Biochemist: The target is GX755_01120, a UPF0122 protein from a Syntrophomonadaceae bacterium, possibly just one domain of it.

Target sequence: MEKVSRMALLLDFYGGLLTDKQRRVFELYYDHNLSLGEIAEECRISRQAVHDLLKRSEKSLESYELRLGLLDKFQRNQRKIKEALNWLKTLPQDGQGVETIDRISNLLYEIMDVEDDSHRV

Starting nanobody: QVKLEESGGGSVQAGGSLRLSCAASGHFSSNNVMGWFRQVPGKEREGVARIDSDVDLTWYADSVRDRFTISQDNAKNTVYLQMNSLKLEDTAIYYCTLKDFGGGPRSGRRTVWGQGTQVTVSS

Predicted complex (target, then binder):
């Protein structure tokens, strides 16, 4: 997985564990694509301070993932749910089975959505 | 940010056909579903159709099954709703949606909604 994509996902899972300043700088860089200079101006700190904050935040997020594994679990579960959906498509999409396919697929999509519930933030 | 641009709405006589289009732009994962909801003024929004093109799985509300067909272009950025045999009760504002399951917890909360397009069926 590309570093930028990985960091954005780690921020989604663990951003609540960062300080407000760490999270703000991280969001500006990874979600909003601001340069170090633009972030430095926005946050009124030096470019070096922005760089140091980003590196420390990245290390913190990776440390949380090493200990908790929430991103890995999320990705494994998404793959399993997609595999189940792929098996569903092998069934006739017409006739008497369509209601059962609809019910199962709706449950699987709900499972993907519920695992993404933001109540933990 | 994901943006949805709907088109194809309008007025038609009962029994006629319309085709709605919705183009998605911005950053979203391939693990998404696109679809259509509709709302009659004074009523809650209801699901009409959904497509997951990764698994070629479609869903339709019972009220539109066999009359409406959802499809997607090869780039999977544009979804279409072919509406045939339209009835007076199909009159509503139709909203395109995109739900991205590939993002993290905060991204998964955001169903993106189009601005809506009016479909009016008259006798």
């Amino acid at each position: 997985m590309e570093k930028v994509s990985r960091m954005a996902l780690l921020l989604d899972f663990y951003g609540g564990l960062l300080t407000d300043k760490q999270r703000r700088v991280f969001e500006l860089y990874y979600d909003h694509n601001l340069s170090l200079g633009e972030i430095a101006e926005e946050c009124r700190i030096s470019r070096q301070a922005v760089h140091d904050l980003l590196k420390r935040s990245e290390k913190s997020l990776e440390s949380y993932e090493l200990r908790l594994g929430l991103l890995d679990k999320f990705q494994r579960n998404q793959r399993k749910i997609k595999e189940a959906l792929n098996w569903l498509k092998t069934l006739p999409q017409d006739g008497q089975g369509v209601e059962t396919i609809d019910r199962i697929s709706n449950l699987l999509y709900e499972i993907m959505d519920v695992e993404d519930d933001s109540h933990r933030v | 940010q994901v943006k949805l641009e709907e088109s194809g709405g309008g007025s038609v006589q009962a029994g006629g056909s319309l085709r709605l289009s919705c183009a998605a732009s911005g950053h979203f994962s391939s693990n998404n579903v696109m679809g259509w909801f509709r709302q009659v003024p004074g009523k809650e929004r209801e699901g009409v159709a959904r497509i997951d093109s990764d698994v070629d799985l479609t869903w339709y509300a019972d009220s539109v099954r066999d009359r409406f067909t959802i499809s997607q272009d090869n780039a999977k950025n544009t979804v279409y709703l072919q509406m045939n045999s339209l009835k007076l009760e199909d009159t509503a504002i139709y909203y395109c949606t995109l739900k991205d399951f590939g993002g993290g917890p905060r991204s998964g909360r955001r169903t993106v909604w189009g601005q809506g397009t009016q479909v009016t069926v008259s006798s």

Where is the site?

Structural biologist: Mostly on helices, around target D12, F13 and the stretch from F74 to M112, plus the adjoining loop. Numbering is sequential along each chain, without an antibody scheme. All structures and outcomes here come from models, untested by experiment.

Biochemist: What do the binder substitutions R50I and D54Y do, both in CDR2?

Structural biologist: R50 hydrogen-bonds to target N106 and lies against Y109; D54 forms a salt bridge with target K82. The mutant is predicted to impair binding greatly, and no reliable pose emerges. Losing those polar links is a plausible cause.

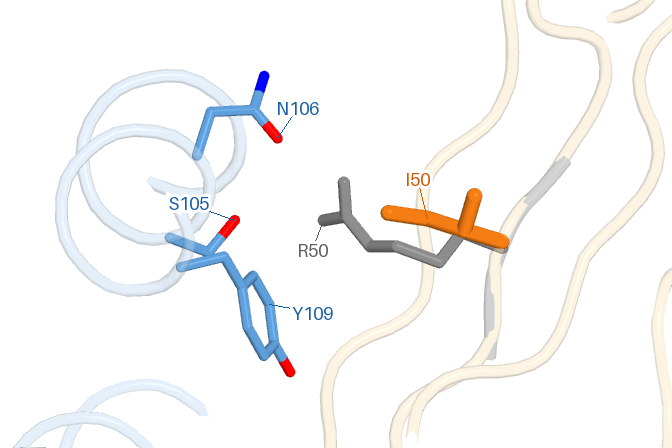
R50I near target S105, N106 and Y109, overlaid on the earlier pose, with the old side chain gray, the new orange and target residues blue. Here and below, any dashes link polar atoms that lie close in one sampled model; the description keeps to bonds found in a majority of the models.

Biochemist: And D52T in CDR2 with G103F in CDR3?

Structural biologist: D52 pairs with target K82 and both touches and hydrogen-bonds to Y109; G103 grazes target L9 and F74. This scores far below the start, with no dependable placement. Threonine lacks the charge, and phenylalanine may crowd the loop.

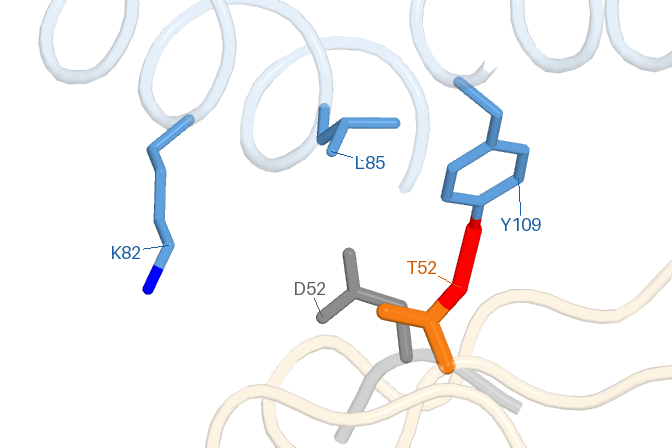
D52T beside target K82, L85 and Y109.

Biochemist: What about D52M with S107N?

Structural biologist: Besides D52, this changes a CDR3 serine that hydrogen-bonds to target D12. The calculation disfavors it and leaves the pose uncertain. Methionine probably cannot replace aspartate's polar contacts.

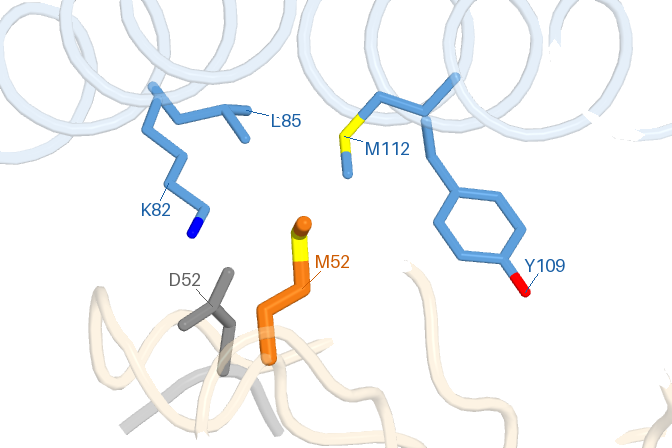
D52M among target K82, L85, Y109 and M112.

Biochemist: D52L with P105Y?

Structural biologist: D52 is again involved, and P105 in CDR3 rests on target D12 and F13. The mutant underperforms badly in silico, without a trustworthy pose. Either losing the aspartate or freeing the proline's backbone could be responsible.

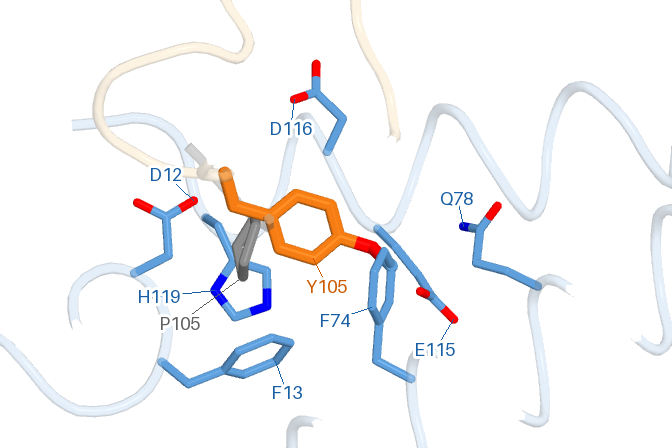
P105Y near target D12, F13 and F74.

Biochemist: How about N31D in CDR1, with G103S?

Structural biologist: N31 hydrogen-bonds to target Q78 and K82, also leaning on the latter; G103 skims L9 and F74. The modelled interaction gets weaker. D31 keeps the Q78 bond and forms a salt bridge with K82, while S103 remains marginal. These contacts don't explain the decline.

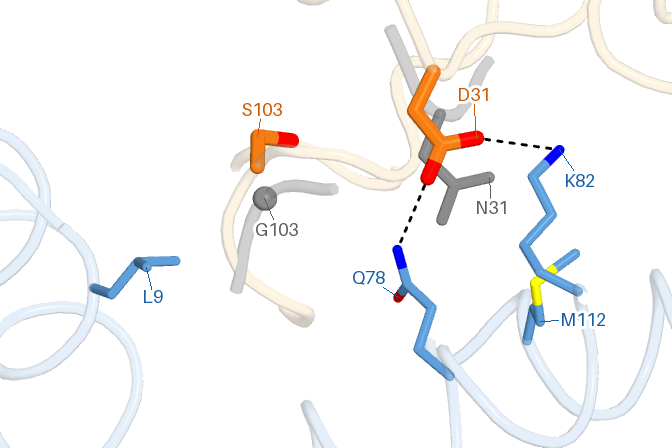
N31D and G103S with target L9, Q78, K82 and M112.

Biochemist: D52L with F101V?

Structural biologist: Alongside D52's links to K82 and Y109, this affects F101 in CDR3, which covers target Y109, M112 and D113 and bonds to Q78 through its backbone. It scores below the start. The pose shifts, L52 meets M112, and V101 retains only the backbone bond. Valine may be too small to replace the ring.

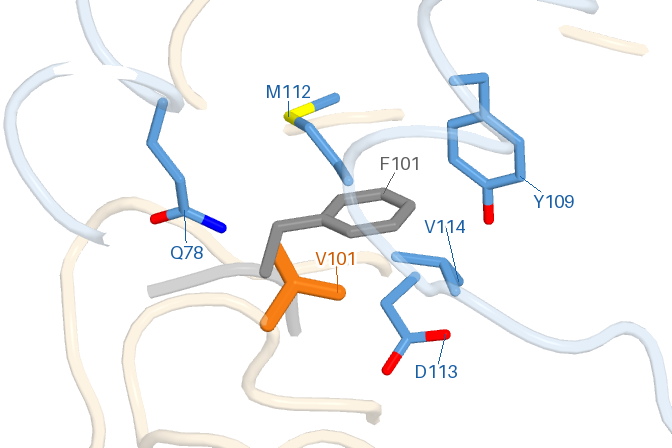
F101V near target Q78, Y109, M112 and D113.

Biochemist: T58N with S107N?

Structural biologist: T58 in CDR2 brushes target D102, and S107 bonds to D12. Predicted binding is essentially unchanged. N58 finds no steady partner, while N107 preserves the D12 bond. That apparent tolerance suggests D52M caused the earlier loss with S107N.

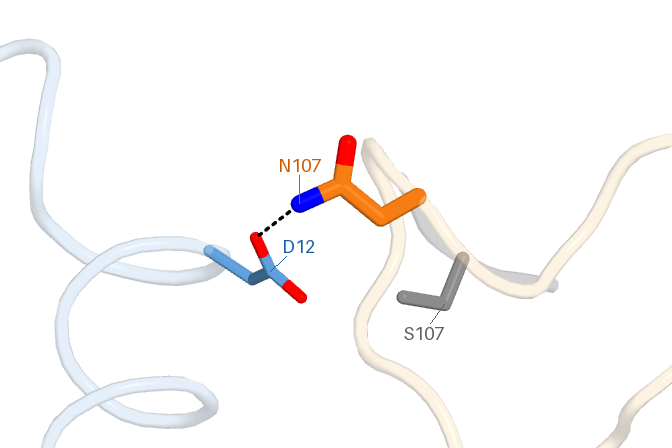
S107N beside target D12.

Biochemist: L57E with T58P, both in CDR2?

Structural biologist: L57 lightly contacts target L85, Q93, I101, S105 and Y109; T58 is just within reach of D102. The calculation strongly disfavors the pair and gives no credible pose. A charge may suit this partly oily patch poorly, or proline may distort the backbone.

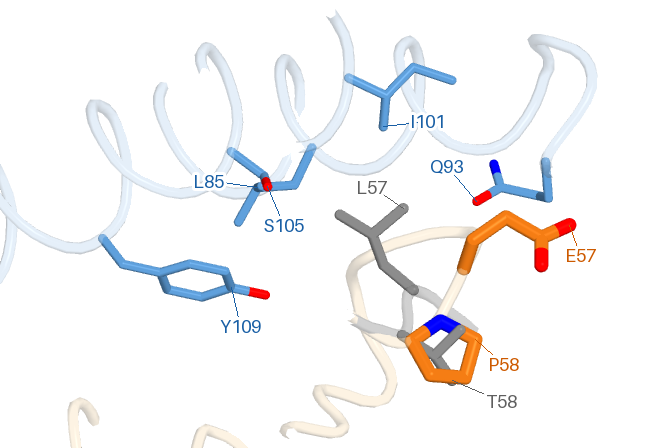
L57E and T58P overlaid on the earlier pose, near target L85, I101, S105 and Y109.

Biochemist: D52L with F101Y?

Structural biologist: Both original residues touch target Y109, with D52 also reaching K82 and F101 reaching M112. The modelled interaction gets much weaker, and the placement is unresolved. With D52 gone too, tyrosine's extra hydroxyl cannot be judged separately.

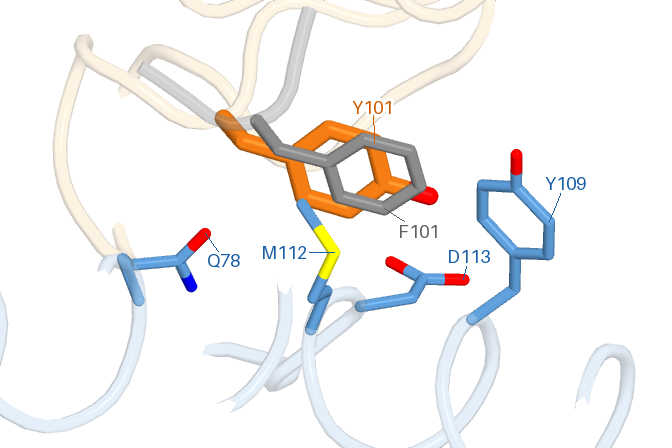
F101Y near target Q78, Y109, M112 and D113.

Biochemist: N31L with D54G?

Structural biologist: Both original residues engage target K82, and N31 also bonds to Q78. This scores far below the start, with no convincing pose. Removing those partners of K82 together may be too costly.

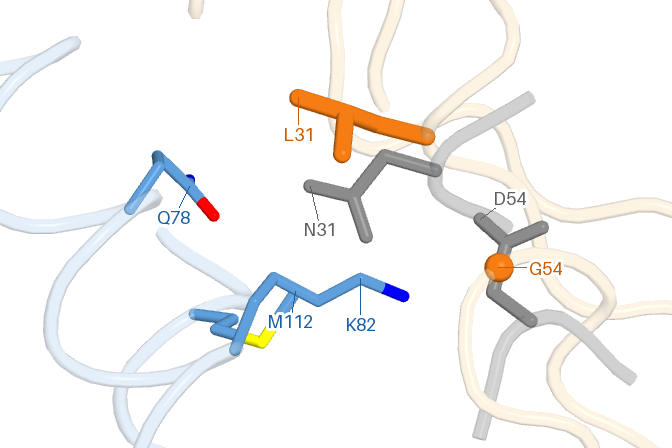
N31L and D54G near target Q78, K82 and M112.

Biochemist: L57N with R109N?

Structural biologist: L57 loosely borders the patch around target L85, and binder R109, in CDR3, grazes target D116. The mutant scores about level, so the start remains the running best. N57 hydrogen-bonds to target S105 and binder N109 touches V114, but R50 loses its contact with target Y109. Gains and losses may cancel.

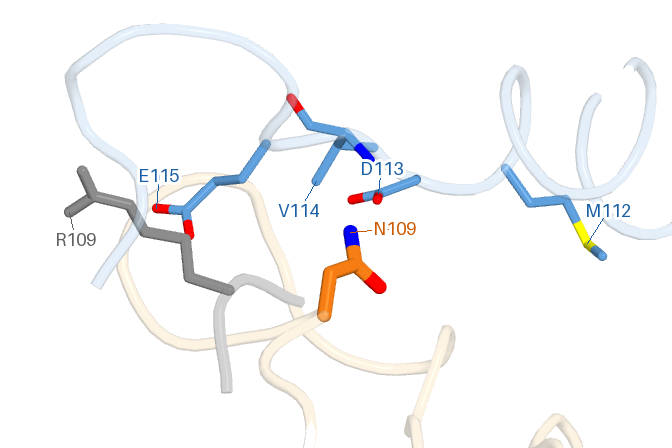
R109N near target M112, D113, V114 and E115, with the old binder overlaid on the new pose.

Biochemist: G103P with P105F?

Structural biologist: G103 skims target L9 and F74, while P105 sits against D12 and F13. The pair is predicted to impair binding. In a shifted pose, P103 meets L9, but F105 only brushes D12. Relocating the proline may reshape CDR3 and forfeit the F13 contact.

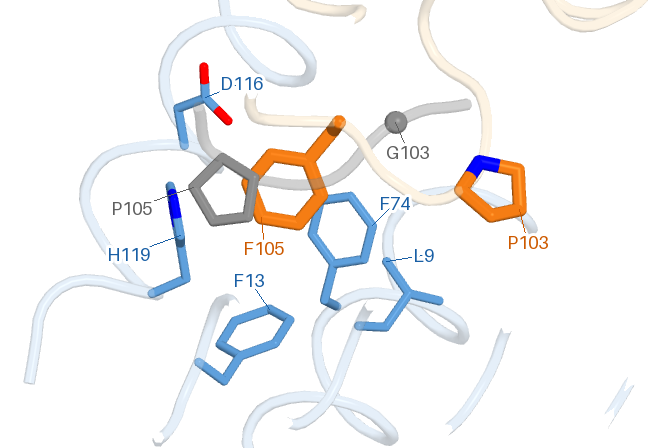
G103P and P105F near target L9, F13 and F74, with the old binder overlaid on the new pose.

Biochemist: N31W with V55T?

Structural biologist: N31 bonds to target Q78 and K82; V55 in CDR2 rests on L85 and N86. This outperforms the start in silico and becomes the running best. W31 lies across Q78, K82 and M112, T55 keeps the N86 contact, and L57 reaches target L88. The broad ring may outweigh the lost hydrogen bonds and the loss of D52's salt bridge, though threonine could contribute.

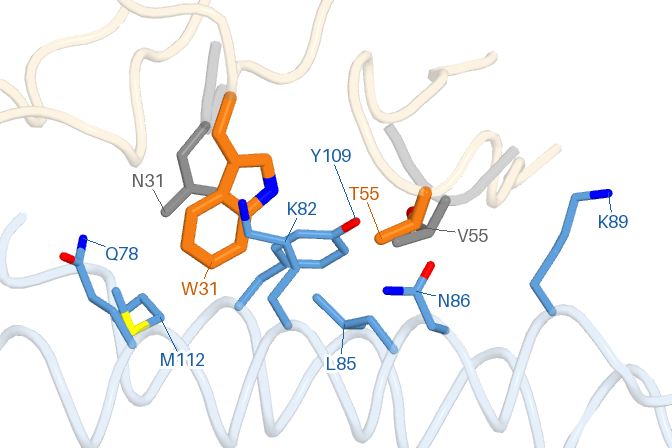
N31W and V55T with target Q78, K82, L85, N86 and M112.

Biochemist: On that background, T55S with R106N?

Structural biologist: T55 touches target N86, and binder R106 in CDR3 grazes D12 and V114. The mutant is predicted to improve binding and becomes the running best. S55 contacts both L85 and N86, while the new asparagine stays peripheral. W31 additionally reaches target I81 and L85, and D54 hydrogen-bonds to N86. Serine may allow a closer fit, but neither substitution is isolated.

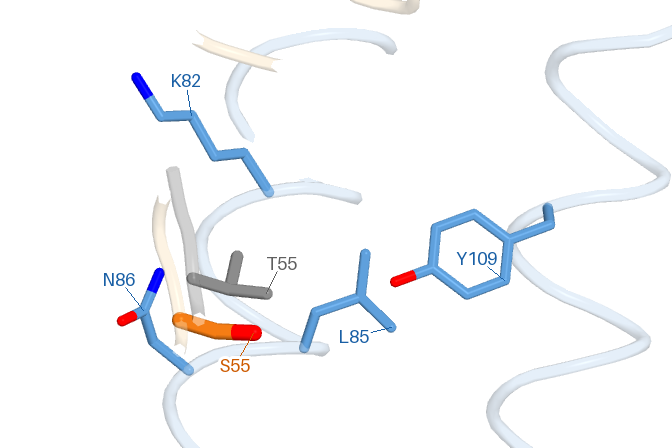
T55S near target K82, L85, N86 and Y109.

Biochemist: D54I with R109H?

Structural biologist: D54 pairs with target K82 and bonds to N86; binder R109 now touches V114 and forms a salt bridge with E115. This scores below the running best. I54 merely brushes N86, and H109 bonds to the backbone of target M112. The vanished salt bridges likely matter.

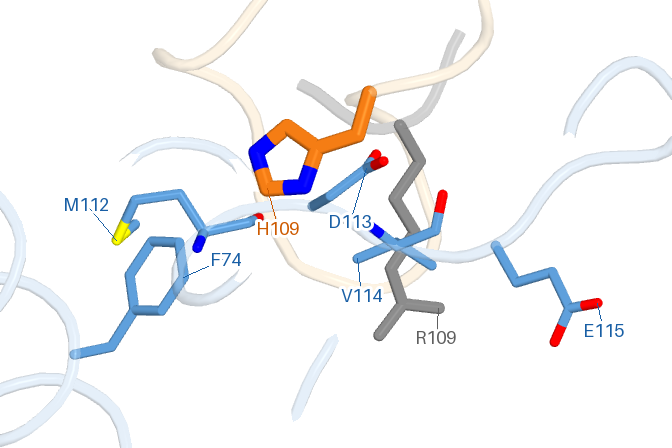
R109H near target M112, D113, V114 and E115.

Biochemist: Which design is best overall?

Structural biologist: The one carrying N31W, V55S and R106N. It scores far above the start, though its predicted interface is only moderately certain.

Final sequence: QVKLEESGGGSVQAGGSLRLSCAASGHFSSWNVMGWFRQVPGKEREGVARIDSDSDLTWYADSVRDRFTISQDNAKNTVYLQMNSLKLEDTAIYYCTLKDFGGGPNSGRRTVWGQGTQVTVSS

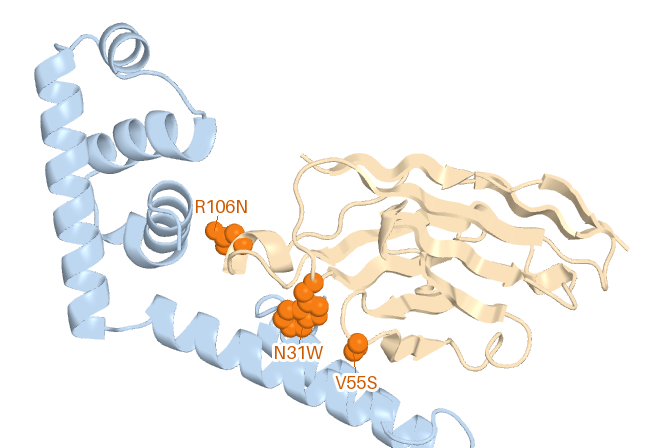
The final complex, target pale blue and binder pale orange, with side chains that differ from the start as orange spheres.

Biochemist: So what does this target want?

Structural biologist: The predictions favor a broad aromatic at binder 31, spanning target Q78 to L85 and M112, and a small polar residue at 55. They favor keeping F101 against target Y109 and M112, P105 against F13, D52 bonded to Y109, and D54 paired with K82. Around these, binder R50 bonds to target S105 and N106, while binder R65, K99 and R109 pair with target D102, D113 and E115. The calculation disfavors every mutant that removes D52 or D54, replaces G103 or P105, or puts proline at 58. Since substitutions always come in pairs, each single-position lesson remains an inference.